Remodelling a nanobody against Centromere protein V

The starting design was a 125-residue nanobody (VHH) that lay against Centromere protein V from Cocoseae with all three of its CDR loops engaged. All structures and binding changes described here were predicted by a computational model, and none was observed in an experiment.

Target sequence: MKRGWLYPIKPISSSRFVSNSSLLRMSVETVIHNGGCHCKRVRWQAEAPPSVVGCTCNCSNCSMRGSTHFVVPNDKFKLMEESEQFLTTYTFGTHSAKHIFCKVCGITSFYKQRGNPDGVAIVISCVDPGTLKHYEIKYFDGKGLLKI

Starting nanobody: QVQLVESGGGSVQAGGSLRLSCAASGTGVTIYAMGWFRQAPGKEREGVAALDLVYGRSYYADSVKGRFTVSLDNAKNTVYLQMNSLKPEDTALYYCAAGSKYFYYELRESDFQYWGQGTQVTVSA

The predicted pose of the binder on its target:
């Protein structure tokens, strides 16, 4: 594990090149969001913008959990090595959704969604303070998504 | 404010290729996504392709997958749509659009706040 990229003292960002401050930004700088479960046995890092649009899904499981999430690609998510032993996975029916939670404190801090094999859902309330500066909420209903 | 200027439209025979360009300029806005939309006569405007500027993911309508490619030239603030193996059904007014909010899932027309004037593409049989 590369020690320096886990705990950057300053964001790895080209924001210092906003000297004219008026320039259009066509490439967004990301930050490392640390987070995990309540007892901190499950820890992870997610690379995402400091401002995100979160989603609340209207499926029965998401509604019962009361969670709002954003998604990062699989290669932008890193579970700490020692956390694996504390995960329990629940799946149900014929769905491929995996509900992952800490076996000690019961908190789902991240999960895999059915129909989204390339991404990891990050529970916003499980992100450590300091890096997530702003979020908005969209309600996901499946039928309203743009099919490109 | 963001200004988008499309170019590269024109007439081509079926099986041909065109490359559309969208030059973006402006101040005070971070752009998280760029998209291409099209509107054929008598039809609703539809999404064609989009590029996520945060993670570099590309999105394509099923009707253009394998034929069209969206790309970005960061140095020029310009997004391209390479259109190959063109069909008469691709005839439309093509719009470039820019979104100032990041959303991971599929991108809706409502996720794009800035729009160009459009460039005409006409594909002859």

Residues are numbered sequentially along each chain, not by an antibody scheme, and belong to the nanobody unless marked as the target's. CDR1 ran beside the target loop from Leu24 to Val28, where Ile31, Met34, Leu53 and Asn77 gathered around target Met26. CDR2 reached target Pro49, Pro73 and Lys76. CDR3 covered target Val53 and Val71, while Lys101 and Asp111 formed salt bridges to target Glu136 and Lys138. Each new design was built from the incumbent, the best so far, and compared with it.

The first design was Tyr104Asn + Leu107Glu. Tyr104 had rested on target Val71 and Pro73, while Leu107 had no stable partner. Computed binding was essentially unchanged, and the starting design stayed. Asn104 kept only the Val71 contact, but Arg57 now met target Pro73, which may have offset the loss of the ring.

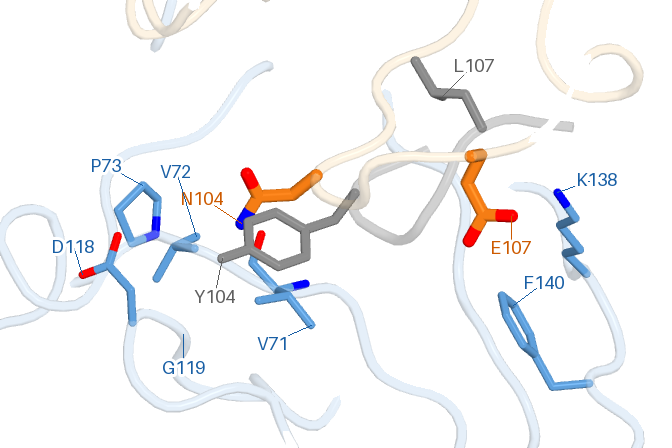
Tyr104Asn + Leu107Glu near target Val71 and Pro73, with old side chains gray, new ones orange and target residues blue. These views use one predicted model apiece and draw its polar contacts as dashes; the discussion ignores those that don't recur across predictions.

In Tyr32Trp + Val54Phe + Tyr105Ile, the first two old residues had shared target Val28, and Val54 also touched target Pro49. Tyr105 had lain against target Cys55 and Val71 and hydrogen-bonded to target His69 and Gln113. The design was far inferior by the score and could not be placed reliably. Two larger rings may have crowded Val28, and isoleucine could not supply the tyrosine's side-chain hydrogen bonds.

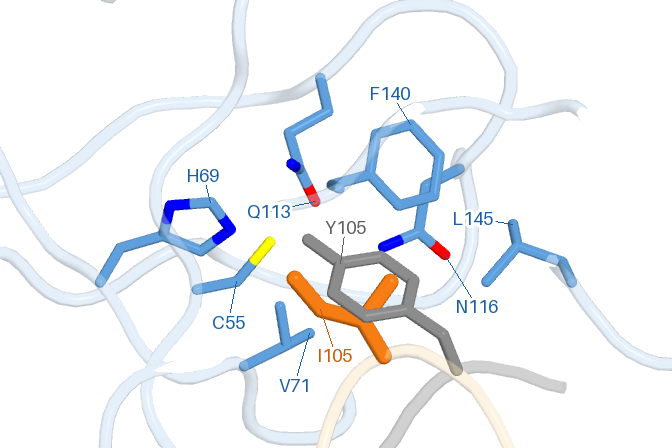
Tyr105Ile overlaid on the earlier pose, near target Cys55, His69, Val71 and Gln113.

Tyr32Ser + Tyr55Gln + Glu106Thr again altered the partner of target Val28. Tyr55 had leaned on target Pro73 and Lys76 and hydrogen-bonded to the backbone of target Glu47, and Glu106 had only grazed target Lys147. Computed binding went down sharply, leaving no trustworthy arrangement. Losing two aromatic surfaces to smaller polar groups was a plausible cause.

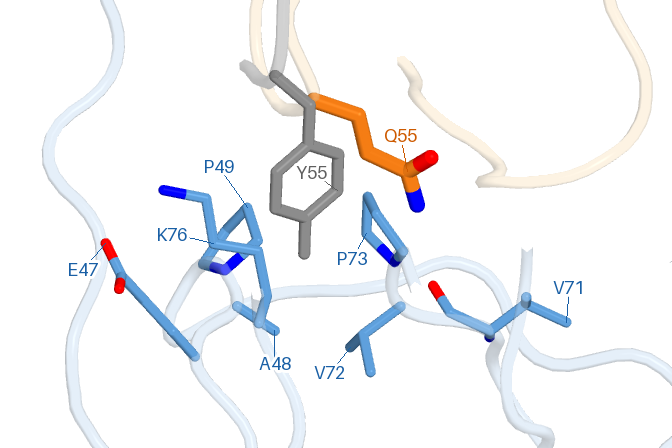
Tyr55Gln overlaid on the earlier pose, near target Glu47, Pro73 and Lys76.

Leu53Ile + Arg108Gln changed a neighbour of target Met26 and an arginine with no lasting contact. The design scored level with the incumbent and was not kept. The nanobody shifted, but Ile53 still met Met26, suggesting that either aliphatic isomer could serve there.

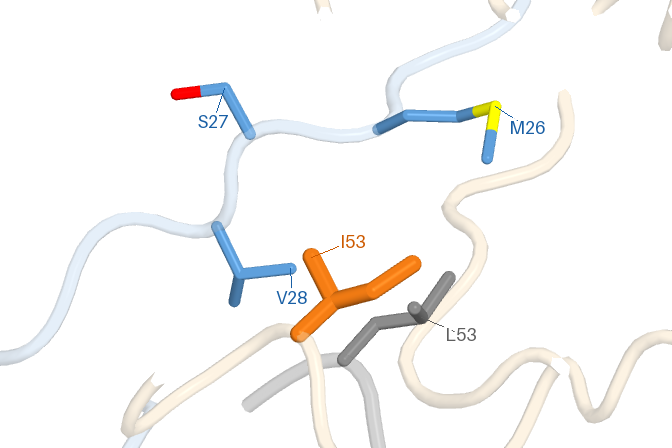
Leu53Ile beside target Met26, Ser27 and Val28.

Next came Phe103Gln + Glu109Ile. Phe103 had sat against target Val53 and Lys138, whereas Glu109 had no regular partner. Predicted binding held about steady, so the incumbent remained. Gln103 only brushed the ring's former partners. In the shifted complex, however, Tyr102 gained target Pro49, Val52 and a hydrogen bond to the Val71 backbone, perhaps in compensation.

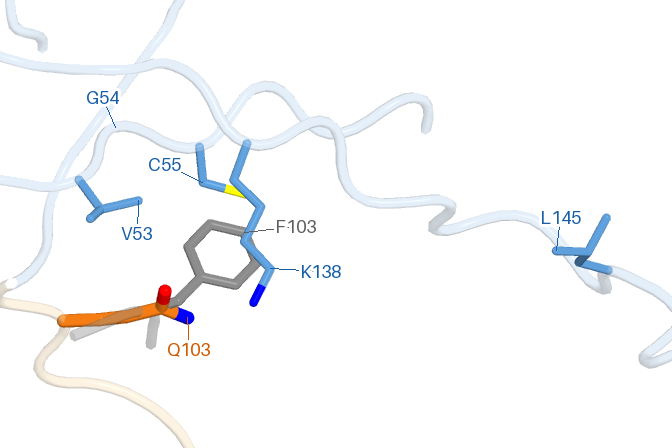
Phe103Gln near target Val53, Cys55 and Lys138.

Thr27Ala + Tyr32Met + Glu106Leu replaced the ring on target Val28 and two residues that skimmed target Ser22 and Lys147. This was a better predicted binder and became the incumbent. Ala27 settled against target Leu23, Met32 kept Val28, and Leu106 found no steady partner. Tyr102 gained the same contacts as in the preceding design, while Tyr105 lost its bond to target His69. Small or flexible nonpolar groups may have fitted CDR1 more comfortably to the hydrophobic residues opposite, though no swap could be credited alone.

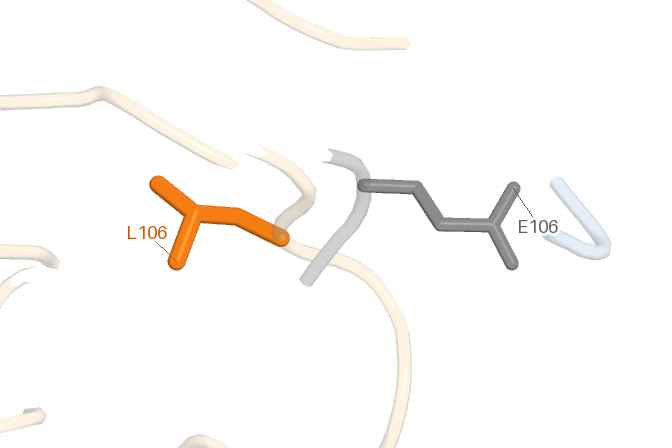
Glu106Leu with the old nanobody overlaid on the new pose and no target residue near enough to draw.

Val29Leu + Val54Leu + Lys101Arg followed. Val29 had paired its backbone with that of target Arg25, Val54 had touched target Val28 and Pro49, and Lys101 had met target Val53 and Glu136. The design underperformed badly in silico. The backbone bond and salt bridge both survived, and Leu54 even added target Thr30, although Arg101 lost Val53 and Phe103 lost target Cys55. These modest changes did not explain so large a fall.

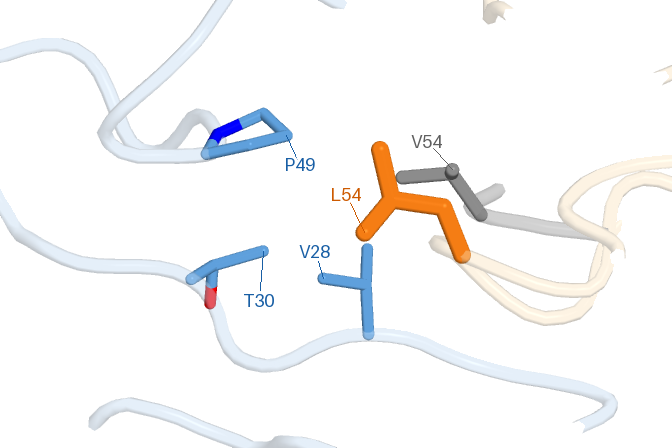
Val54Leu beside target Val28, Thr30 and Pro49.

In Met32Leu + Tyr102Val, the methionine had covered target Val28. The tyrosine had touched target Pro49 and Val52 and bonded to the backbones of target Val53 and Val71. The score hardly moved, and neither swap was retained. Leu32 preserved its contact, but Val102 made only a glancing one with Val53. The nanobody repositioned, bringing Phe103 onto target Gly54 and Val71 and Arg57 into a salt bridge with target Asp75, which possibly balanced the loss.

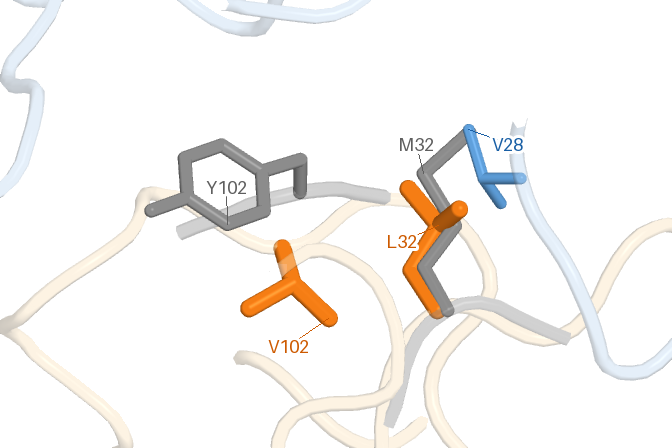
Tyr102Val + Met32Leu with the old nanobody overlaid on the new pose and target Val28 drawn.

Val29Ile + Tyr55Phe added a carbon to the residue paired with target Arg25 and removed the hydroxyl from the ring beside target Glu47, Pro73 and Lys76. Computed binding went up, and this design took over as incumbent, keeping the three earlier swaps. Ile29 maintained the backbone bond. Phe55 gave up the hydrogen bond but packed against target Thr30 and Glu47 as well as Pro73 and Lys76, and Tyr104 gained contact with target Asn116. The site seemed to value a ring's nonpolar face more than its hydroxyl, although Ile29 may have contributed too.

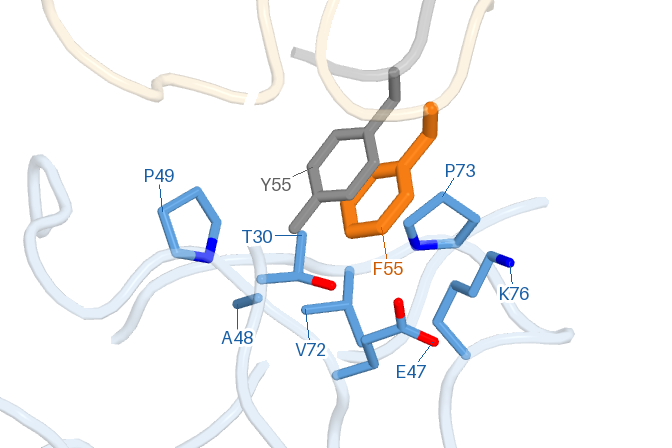
Tyr55Phe among target Thr30, Glu47, Pro73 and Lys76.

Met34Phe + Phe55Trp + Arg108Val changed that ring again, together with a neighbour of target Met26 and an arginine at the fringe of target Phe140 and Leu146. The result was a poorer predicted binder. Phe34 still touched Met26 and Trp55 added target Ala48, but the complex shifted and Ile31 lost Met26. The extra bulk may have displaced existing packing.

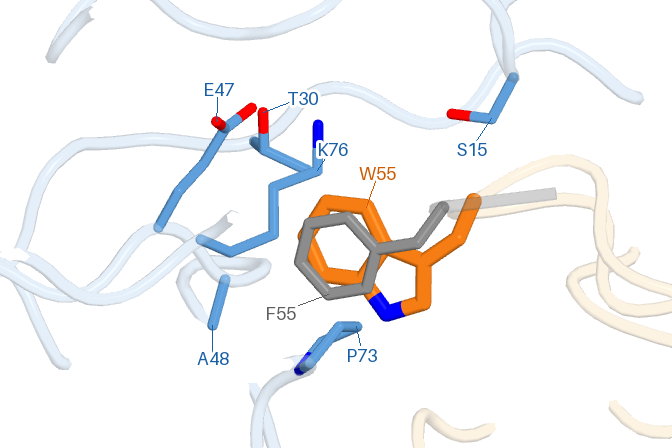
Phe55Trp near target Thr30, Glu47, Ala48, Pro73 and Lys76.

Phe55Glu + Leu107Tyr + Ser110Gln replaced the same ring, a leucine without steady contacts, and a serine joined to target Lys138 by a backbone hydrogen bond. The combination was expected to hurt severely and yielded no dependable complex. A likely liability was Glu55, which would remove the ring and put a negative charge near target Glu47.

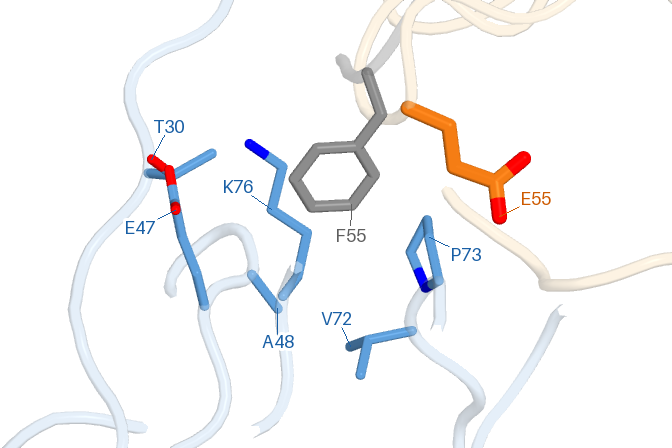
Phe55Glu overlaid on the earlier pose, near target Glu47, Pro73 and Lys76.

Thr30Val + Val54Phe + Tyr102Pro involved the nanobody's threonine on target Arg25, the valine on target Val28 and Pro49, and the tyrosine whose backbone paired with target Val53. Computed binding fell steeply, and the nanobody's position became uncertain. Proline lacks an amide hydrogen and restricts the backbone, so it may have disturbed that pairing. Phe54 may again have been too large.

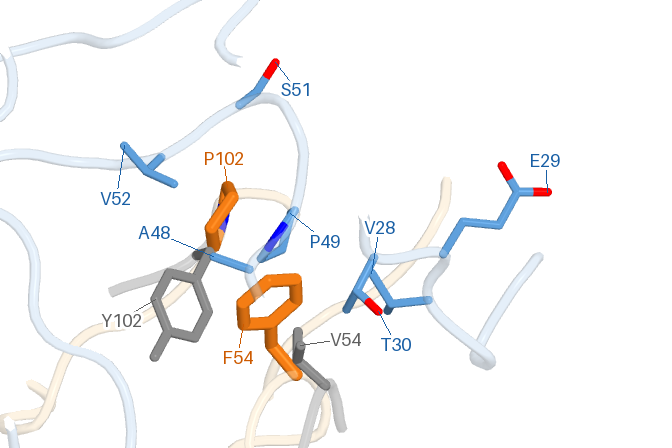
Tyr102Pro + Val54Phe overlaid on the earlier pose, near target Val28, Pro49 and Val52.

In Gly28Ser + Arg57Tyr, the glycine had lightly touched target Leu23 and the arginine had lain on target Pro73. The design was much inferior by the score, with no credible placement. Such sparse contacts offered little explanation, though glycine may have allowed a CDR1 turn that serine disfavored.

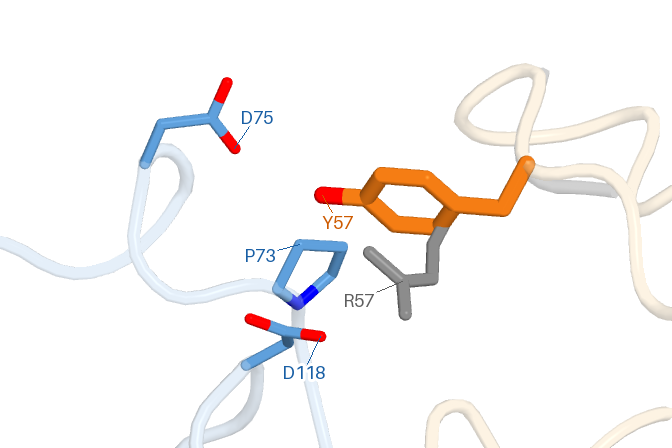
Arg57Tyr overlaid on the earlier pose, near target Pro73, Asp75 and Asp118.

Ala27Trp + Lys101His + Phe103Trp altered an alanine now just within reach of target Leu23, the lysine bridging to target Glu136, and the ring spanning target Val53, Cys55, Lys138 and Phe140. It underperformed the incumbent in silico. In a shifted complex, Trp27 met target Ser22 and Trp103 kept the same partners, but His101 lost the salt bridge. A shorter, mostly neutral histidine was probably a weak substitute opposite glutamate.

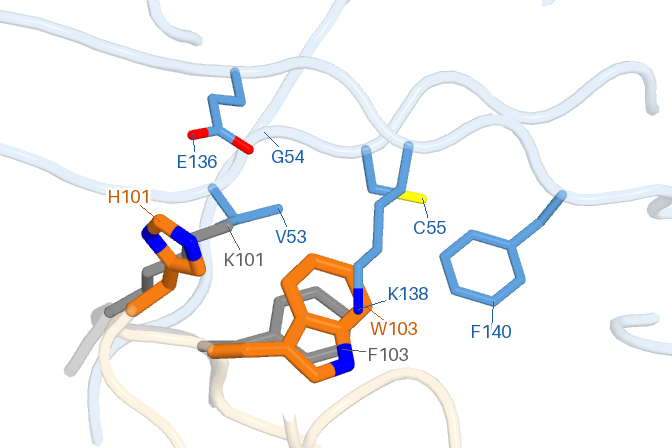
Phe103Trp + Lys101His near target Val53, Glu136, Lys138 and Phe140.

Leu53Tyr + Tyr102Leu put a ring in place of the leucine on target Met26 and took one away beside target Pro49 and Val52. This was a far poorer predicted binder, with no convincing fit. Because valine had been tolerated at 102, crowding by Tyr53 was the more tempting explanation, though Leu102 could not be cleared.

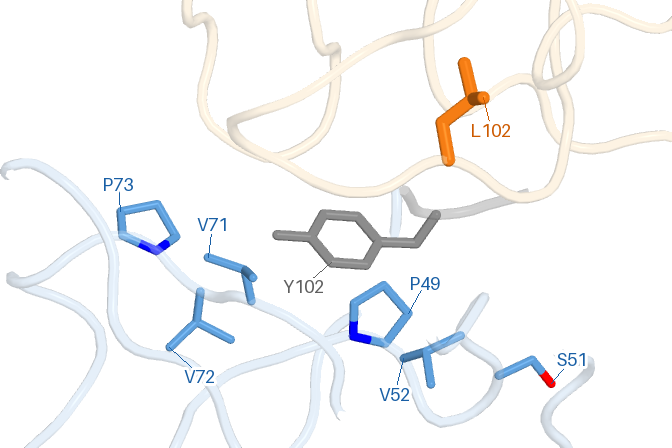
Tyr102Leu overlaid on the earlier pose, near target Pro49, Val52 and Val71.

Leu53Trp + Phe55Gln changed the same leucine and the ring lying between target Thr30, Glu47, Pro73 and Lys76. Computed binding dropped heavily, and no reliable structure emerged. Both swaps echoed earlier patterns, with bulk beside target Met26 and a polar group at 55, and either might have been responsible.

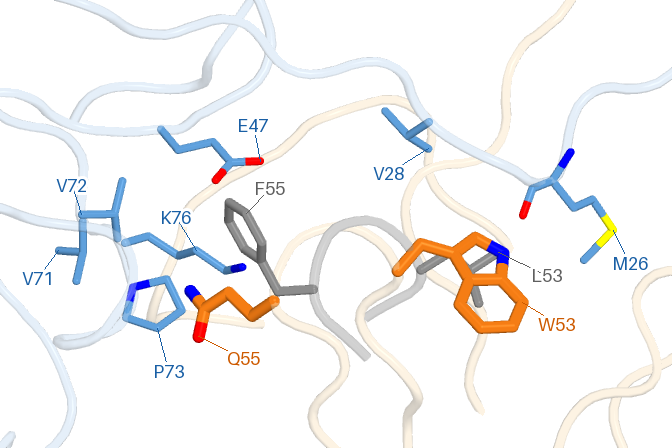
Phe55Gln + Leu53Trp overlaid on the earlier pose, near target Met26, Glu47 and Pro73.

Val54Thr + Phe55Trp altered the adjacent CDR2 residues resting on target Val28 and Pro49 and on the patch around target Pro73. The pair was expected to hurt. Thr54 kept its partners and Trp55 again reached target Ala48, but the nanobody moved and Tyr104 lost its packing and hydrogen bond with target Asn116. Both Trp55 designs had shifted, hinting that the larger ring fitted only at a cost elsewhere.

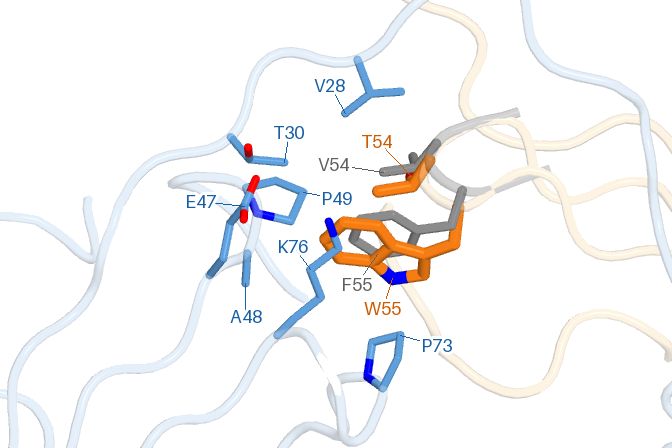
Phe55Trp + Val54Thr with the old nanobody overlaid on the new pose, near target Val28, Pro49 and Pro73.

Gly26Val + Ile29Leu + Ile31Asn lay wholly in CDR1. Gly26 had skirted target Ser19, Leu23 and Leu24. Both isoleucines had made backbone bonds to target Arg25, and Ile31 also packed against target Leu24 and Met26. The design underperformed by a wide margin in silico and had no well-defined position. Asn31 presumably weakened the hydrophobic contact, while the other swaps may have distorted the loop.

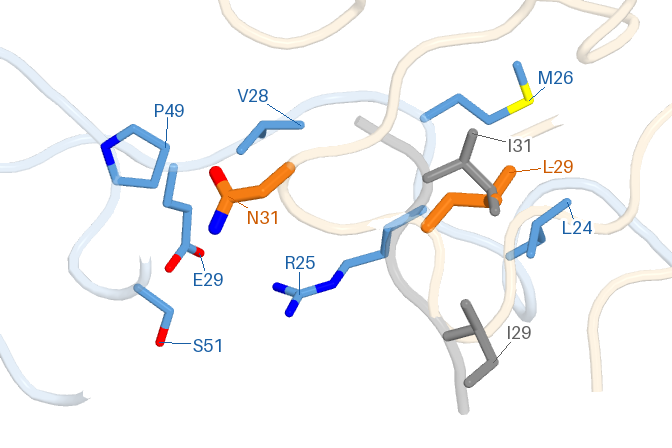
Ile31Asn + Ile29Leu overlaid on the earlier pose, near target Leu24, Arg25 and Met26.

The best design overall was therefore the incumbent carrying Thr27Ala + Val29Ile + Tyr32Met + Tyr55Phe + Glu106Leu. It was superior to the starting design by the score, and its predicted interface was of moderate confidence.

Final nanobody: QVQLVESGGGSVQAGGSLRLSCAASGAGITIMAMGWFRQAPGKEREGVAALDLVFGRSYYADSVKGRFTVSLDNAKNTVYLQMNSLKPEDTALYYCAAGSKYFYYLLRESDFQYWGQGTQVTVSA

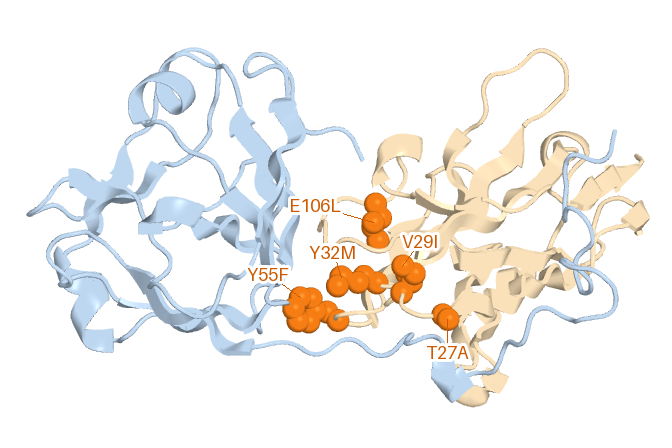
The final complex, with the target pale blue, the nanobody pale orange and the side chains that differ from the start as orange spheres.

For this target, the predictions favored moderately sized nonpolar side chains around its Leu24 to Val28 loop: Ile31, Met34, leucine or isoleucine at 53, methionine or leucine at 32, and valine at 54. They favored beta-branched Ile29, with CDR1 paired to the backbone of target Arg25, and phenylalanine at 55 against target Pro73 and Lys76. In CDR3, the preferred design retained the salt bridges from Lys101 and Asp111 to target Glu136 and Lys138, along with aromatic residues at 102 to 105 over the surface around target Val53 and Val71. Individual rings at 102, 103 and 104 nevertheless proved replaceable with little predicted change.

The predictions disfavored larger side chains at 53 and 54, polar groups or tryptophan at 55, leucine at 29, and replacement of the CDR1 glycines. Every design combined several swaps, so these preferences remained inferences, best supported where they recurred, as at position 55.